Q: The target is nitrile hydratase subunit beta from Cohnella, possibly just one domain of it: MTIPQKPSVPIKPSVLTDALVGLASRLSELKEDHYRQLVVLDSLVELLIEKGVLSAEELRLKARTSEIALELEIGARTASSSATP

The starting minibinder is: NPPLEGLTGGERRMVLMIRAIIALLRRMIRSDQRKEREIQAAVRKVLAAAAGESRAGQRFVYETVLPHVASVLRINREFVKFRRSLIELLQAKL

Folding the sequences together gives this model.
Amino acid sequence: MTIPQKPSVPIKPSVLTDALVGLASRLSELKEDHYRQLVVLDSLVELLIEKGVLSAEELRLKARTSEIALELEIGARTASSSATP
Amino acid sequence: NPPLEGLTGGERRMVLMIRAIIALLRRMIRSDQRKEREIQAAVRKVLAAAAGESRAGQRFVYETVLPHVASVLRINREFVKFRRSLIELLQAKL
């Protein structure tokens, strides 16, 4: 039950290494984007609630179905708790 | 897109703001989906390269690399899903 492998020429490790570096670079960029997106989305949602375009209840309902909305709701609760003595 | 005719100045500014936010969210969705496609292509290159590697190298790719990629892409899909939901909520306000 061995995967058929052709005899490996001693190919410089750079083939897999190059592919892994390229993948890691794209993953790192996307992960940085996710962090920035949380900040942007949090600010955007707060603005929409402040302007009366969306309600906290509408967002709470969406949070039940989305990890990202839950992250934003947790952030809002943390900020509210800090303001509540 | 509803017409702006017949709206007060405050109502017009609100509609224009909502339309701008929807357009932004749509652009961000397209960017996320493009980045996902680029990562999927990079994964294919990794898998092709791994096919000529030792059993240990293949194990690293399948047991460490691919699960990490899947985790990151799942988060990316959650961002797309949330933005679509926001677009739906915002469109209902127009």
């Amino acid at each position: 039950m061995t995967i058929p492998q052709k005899p490996s020429v001693p190919i410089k490790p750079s083939v897999l290494t190059d592919a892994l570096v390229g993948l890691a670079s794209r993953l790192s960029e996307l992960k940085e984007d996710h962090y920035r997106q949380l900040v942007v989305l949090d600010s955007l949602v707060e603005l929409l609630i402040e302007k009366g375009v969306l309600s906290a209840e509408e967002l709470r309902l969406k949070a039940r179905t989305s990890e990202i909305a839950l992250e934003l709701e947790i952030g809002a609760r943390t900020a509210s708790s800090s303001a509540t003595p | 897109n509803p017409p702006l005719e017949g709206l007060t100045g405050g109502e017009r500014r609100m509609v224009l703001m909502i339309r701008a936010i929807i357009a932004l969210l749509r652009r961000m969705i397209r960017s996320d989906q493009r980045k996902e496609r680029e990562i999927q292509a990079a994964v294919r290159k990794v898998l092709a390269a791994a096919a000529g590697e030792s059993r240990a190298g293949q194990r690293f790719v399948y047991e460490t690399v691919l699960p990490h990629v899947a985790s990151v892409l799942r988060i990316n899909r959650e961002f797309v899903k949330f933005r679509r939901s926001l677009i739906e909520l915002l469109q209902a306000k127009l």

A: All structures and binding effects here are computed, and none of these binders has been made or tested.

Q: Is it true that I39N with L86P would leave binding unaffected?

A: No, predicted binding drops sharply, so the starting design remains the parent sequence. In the binder's first helix, Ile39 lies against target Arg26, Leu27 and Leu30, whereas polar Asn39 keeps only Arg26. Binder Leu86 makes little contact, but proline lacks a backbone NH and could distort the second helix, where Phe79 and Phe82 both lose some packing. That is a plausible cause, though this candidate cannot separate the two replacements.

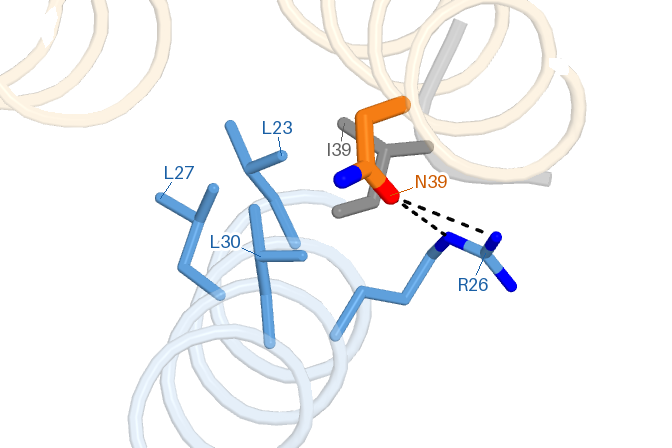
I39N beside target Leu23, Arg26, Leu27 and Leu30, with the old side chain gray, the new one orange and target residues blue. The close-ups each come from a single predicted structure, whose polar contacts are dashed; the text follows the consensus of the predictions, so the two can differ.

Q: What happens to binding in the L89F, K93E variant?

A: It likely stays put, and neither replacement is kept. Near the end of the binder's second helix, Phe89 meets target Val53, Leu54 and Glu58, where leucine met Leu54 and Lys62. Reversing the charge at 93 removes a salt bridge to target Glu58. Either that bridge matters little or new packing offsets its loss.

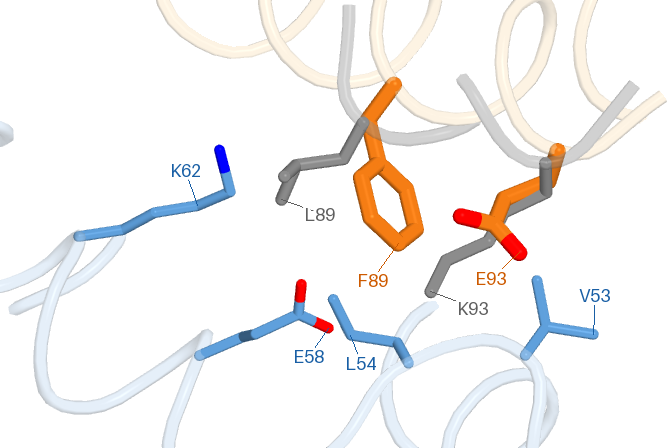
L89F and K93E with target Val53, Leu54, Glu58 and Lys62.

Q: Does V72E with I75V strengthen the binder's hold?

A: No, predicted binding stays roughly where it was, and the parent sequence stands. In the binder's second helix, Glu72 still rests on target Leu27 and Lys31 but loses Leu30, while the smaller Val75 still reaches target His34. Position 72 may accept a charge because it borders a lysine.

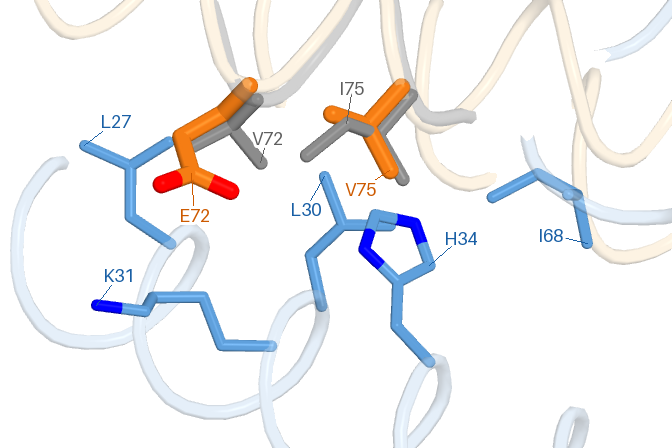
V72E and I75V with target Leu27, Leu30, Lys31, His34 and Ile68.

Q: What's the predicted effect of I39L with L90M?

A: Neutral, so both are set aside. Binder Leu39 keeps target Leu27 and trades Arg26 and Leu30 for Leu23. Binder Met90 covers target Leu48 as leucine did. Both side chains remain hydrophobic, which presumably suits these leucine-rich surfaces about equally well.

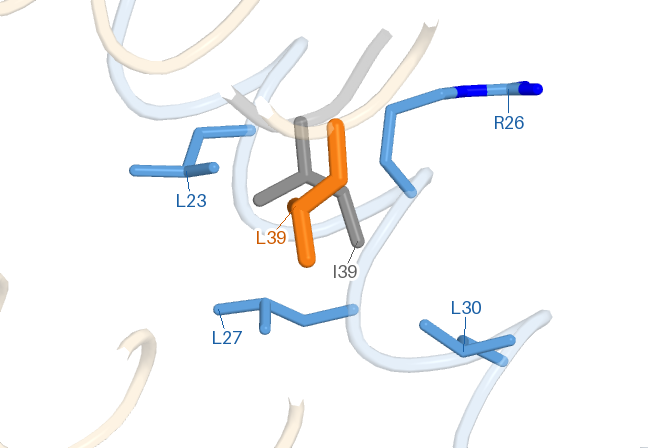
I39L with target Leu23, Arg26, Leu27 and Leu30.

Q: Is it true that D32N with F79Y would leave binding unaffected?

A: No, binding is predicted to rise, and this candidate becomes the parent sequence. In the binder's first helix, Asn32 preserves aspartate's hydrogen bond to target Gln37 without the charge. In the second, Tyr79 retains target His34 and Ile68 but loses phenylalanine's contacts with Gln37, Leu38 and Leu41. Binder Met17 and Met28 pick up packing elsewhere. Removing a charge near target Asp33 might help, but the contacts don't clearly explain the gain or assign it to either replacement.

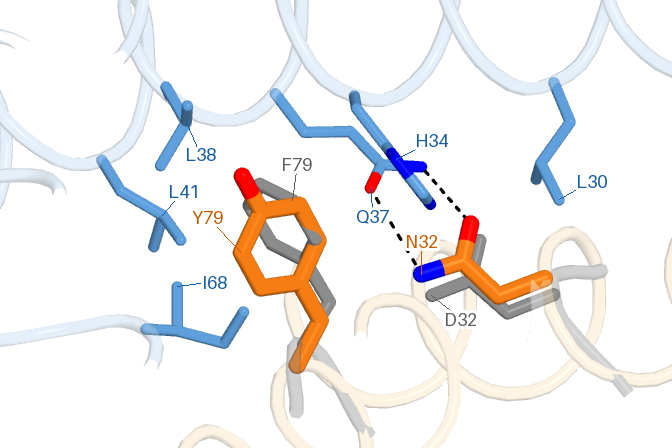
F79Y and D32N with target Leu30, His34, Gln37, Leu38, Leu41 and Ile68.

Q: What happens to binding in the V43L, E78L variant?

A: It likely stays level, leaving the parent sequence in place. In the binder's first helix, Leu43 only grazes target Leu23, which valine sat against. In the second, Leu78 meets target Leu70 where glutamate met Ile68, apparently exchanging one loop contact for another.

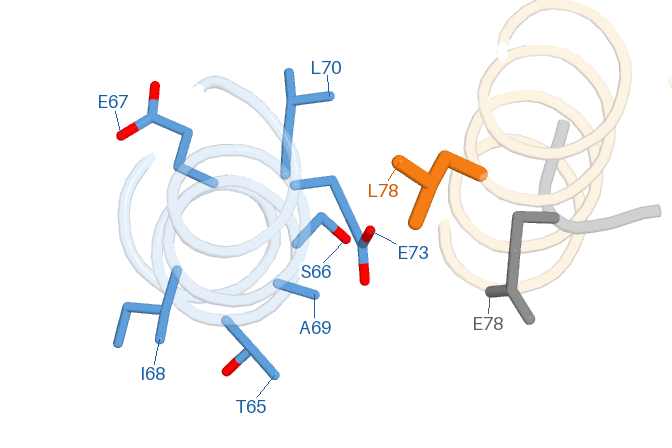
E78L with the target stretch from Thr65 to Leu70, and Glu73.

Q: Does E53S with V69I strengthen the binder's hold?

A: No, the modelled hold is much the same, and neither is adopted. Ser53, in the loop between the binder's helices, gives up most of glutamate's contact with target Leu16. Binder Ile69 touches target Leu23 and Leu27 just as valine did, so its extra carbon finds no new partner.

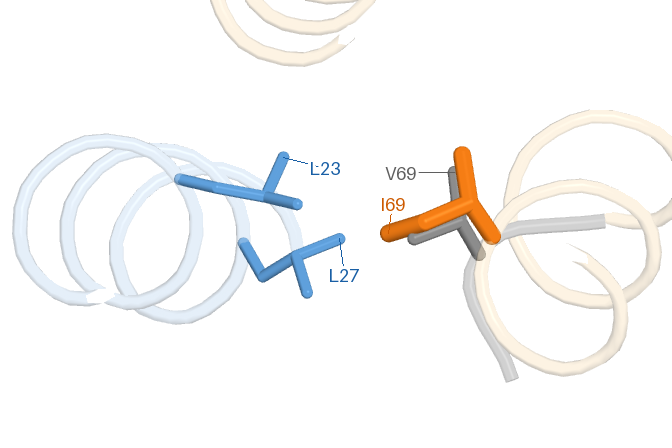
V69I with target Leu23 and Leu27.

Q: What's the predicted effect of R83M with S85M?

A: Positive, and both join D32N and F79Y in the parent sequence. They lie in the binder's second helix. Met83 gives up arginine's hydrogen bond to target Gln37 and settles against Leu41. Ser85 only brushed target Lys62, whereas Met85 reaches Leu59, Lys62, Ala63 and Ile68. Flexible nonpolar side chains probably bury more of this hydrophobic surface, although neither replacement is assessed alone.

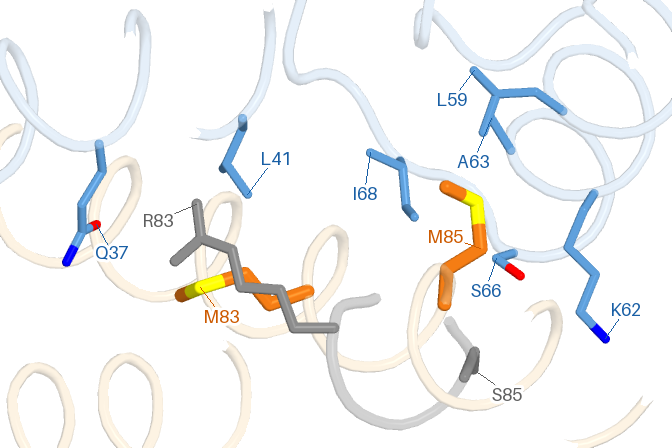
S85M and R83M with target Gln37, Leu41, Leu59, Lys62, Ala63, Ser66 and Ile68.

Q: Is it true that K35N with E53V would leave binding unaffected?

A: Yes, the prediction is essentially unchanged, as is the parent sequence. In the binder's first helix, Asn35 turns lysine's salt bridge to target Asp33 into a hydrogen bond and stays against Leu30. Binder Val53 keeps target Leu16. A neutral polar partner seems enough for Asp33.

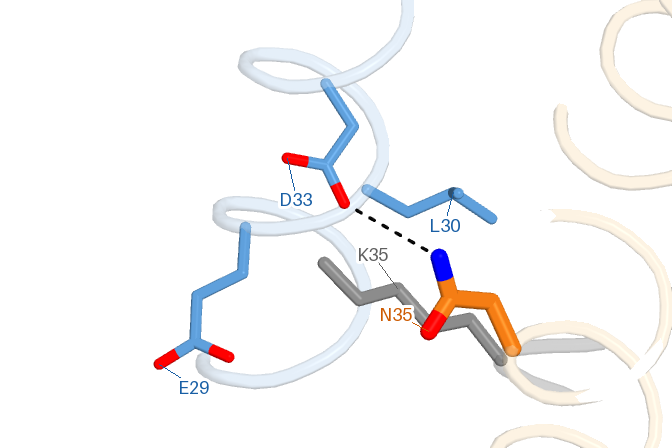
K35N with target Glu29, Leu30 and Asp33.

Q: What happens to binding in the E38Q, F60V variant?

A: It likely holds steady, so this candidate is passed over. In the binder's first helix, Gln38 hydrogen-bonds to and lies along target Arg26, replacing glutamate's salt bridge. In the second, Val60 loses phenylalanine's contact with target Leu20, perhaps cheaply because binder Val46 and Val65 also cover it.

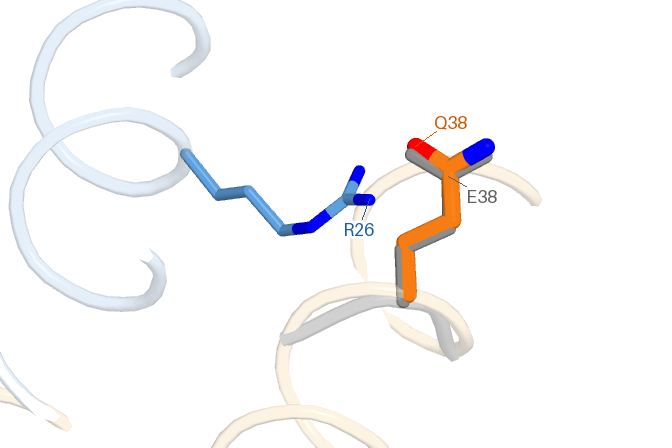
E38Q with target Arg26.

Q: Does F82Y with L90G strengthen the binder's hold?

A: No, expected binding stays about the same, and neither carries forward. Binder Tyr82 occupies phenylalanine's site among target Leu41, Val45, Ile68, Leu70 and Leu72, so the hydroxyl appears to fit. Gly90 loses target Leu48, a contact near the binder's end that seems dispensable.

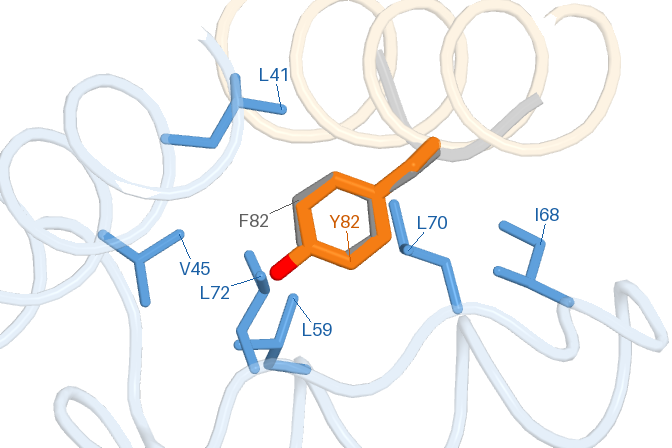
F82Y with target Leu41, Val45, Leu59, Ile68, Leu70 and Leu72.

Q: What's the predicted effect of V43I with V72F?

A: Neutral, so the parent sequence stays. Binder Ile43 has less contact with target Leu23 than valine did. Binder Phe72 retains target Leu27 and Lys31, while binder His68 loses its hydrogen bond to Lys31. The added bulk seems to find no further pocket.

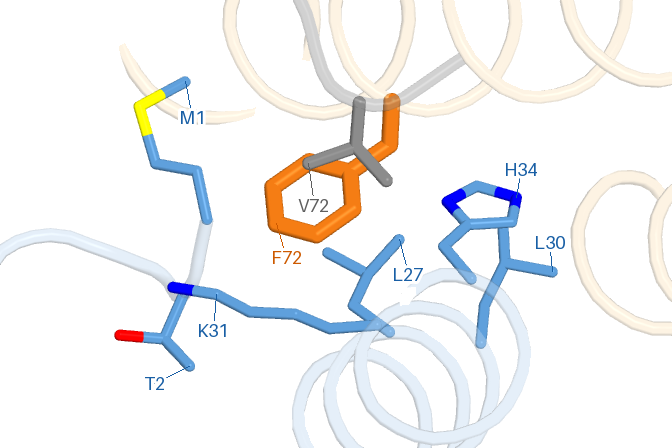
V72F with target Met1, Thr2, Leu27, Leu30, Lys31 and His34.

Q: Is it true that Y79I with V80I would leave binding unaffected?

A: Yes, predicted binding is comparable, and neither is retained. In the current parent sequence, Tyr79 hydrogen-bonds to the backbone of target His34 and touches His34, Gln37, Leu38, Leu41 and Leu70. Isoleucine loses that bond, Gln37 and Leu41, suggesting that a smaller hydrophobic group suffices. Neither side chain at binder position 80 steadily engages the target.

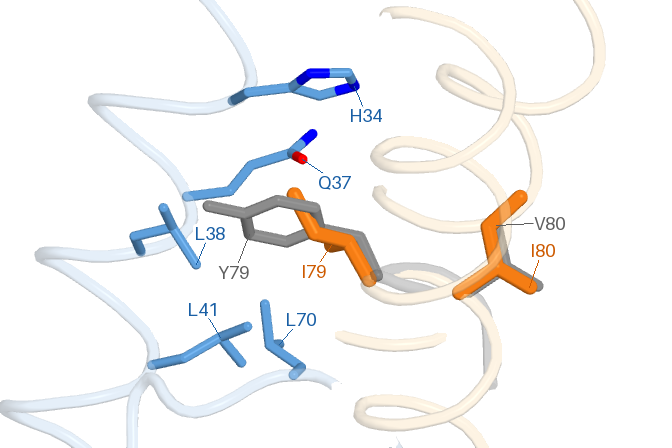
Y79I and V80I with target His34, Gln37, Leu38, Leu41 and Leu70.

Q: What happens to binding in the A50I, E78Q variant?

A: It likely changes little, and the parent sequence is kept. Late in the binder's first helix, Ile50 only skims target Leu16, as alanine did. Binder Gln78 loses glutamate's hydrogen bond to the backbone of target Ala69 and just brushes Glu67 and Ile68. Bonds to this loop may contribute little.

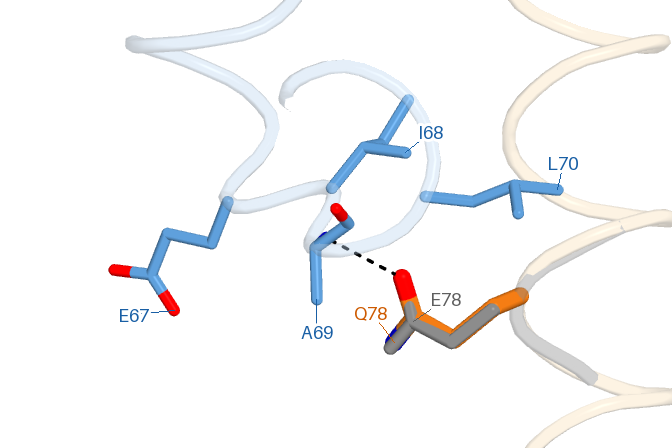
E78Q with target Glu67, Ile68, Ala69 and Leu70.

Q: Does M17D with V61I strengthen the binder's hold?

A: No, the computed hold is similar, so both are dropped. Early in the binder's first helix, Asp17 loses methionine's contact with target Lys51 and forms no lasting salt bridge despite their opposite charges. In the second helix, Ile61 preserves valine's contact with target Leu16.

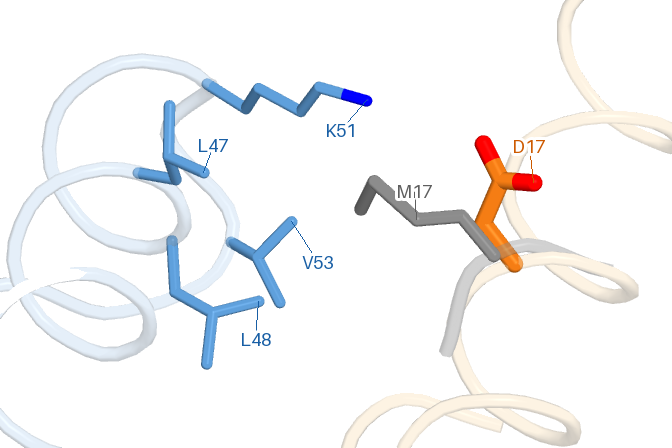
M17D with target Leu47, Leu48, Lys51 and Val53.

Q: What's the predicted effect of I39A with E78Q?

A: Neutral, and the parent sequence again stands. Binder Ala39 only lightly touches target Leu23, Arg26 and Leu30, while binder Val72 gains Leu30. Binder Gln78 exchanges target Ala69 for Ile74. Tolerance of alanine suggests that lost packing at 39 alone does not explain the first candidate's drop, leaving proline or asparagine's polarity as suspects.

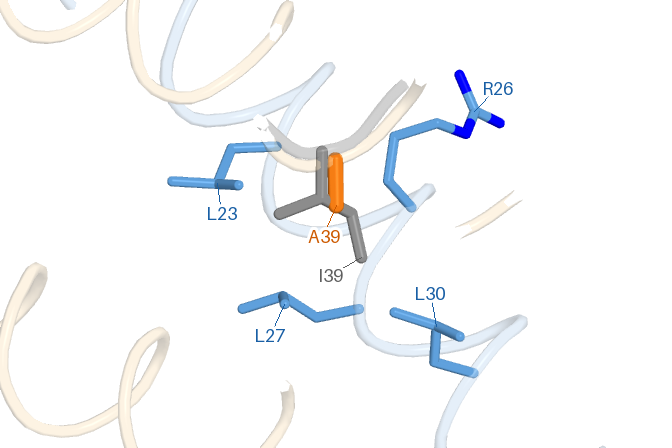
I39A with target Leu23, Arg26, Leu27 and Leu30.

Q: Which design comes out best overall?

A: The one carrying D32N, F79Y, R83M and S85M, with a confidently modelled interface and far better predicted binding than the start: NPPLEGLTGGERRMVLMIRAIIALLRRMIRSNQRKEREIQAAVRKVLAAAAGESRAGQRFVYETVLPHVASVLRINREYVKFMRMLIELLQAKL

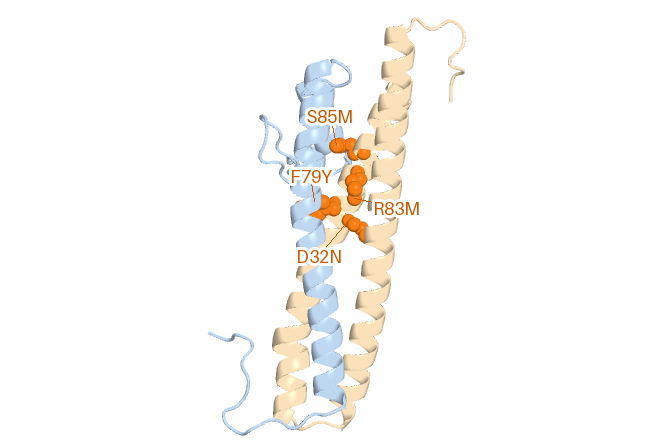
The final complex, with the target pale blue, the binder pale orange and side chains that differ from the start as orange spheres.

Q: What does this target want from a binder?

A: The predictions favor two intact helices with a long hydrophobic face. Aliphatic side chains at binder positions 39, 43, 46, 61, 65 and 69 cover target Leu16, Leu20, Leu23 and Leu27. Further along, a sizeable hydrophobic residue at 79, an aromatic at 82, methionines at 83 and 85, and Leu89 engage the region around target Leu41, Leu59 and Ile68.

Polar partners suit target Gln37, Asp33 and Arg26, supplied by binder positions 32, 35 and 38, and they need not be charged. Extra bulk at 43, 50, 69 or 72 brings no predicted gain in these pairings. The combination to avoid is asparagine at 39 with proline at 86, with proline inside the helix the likelier hazard.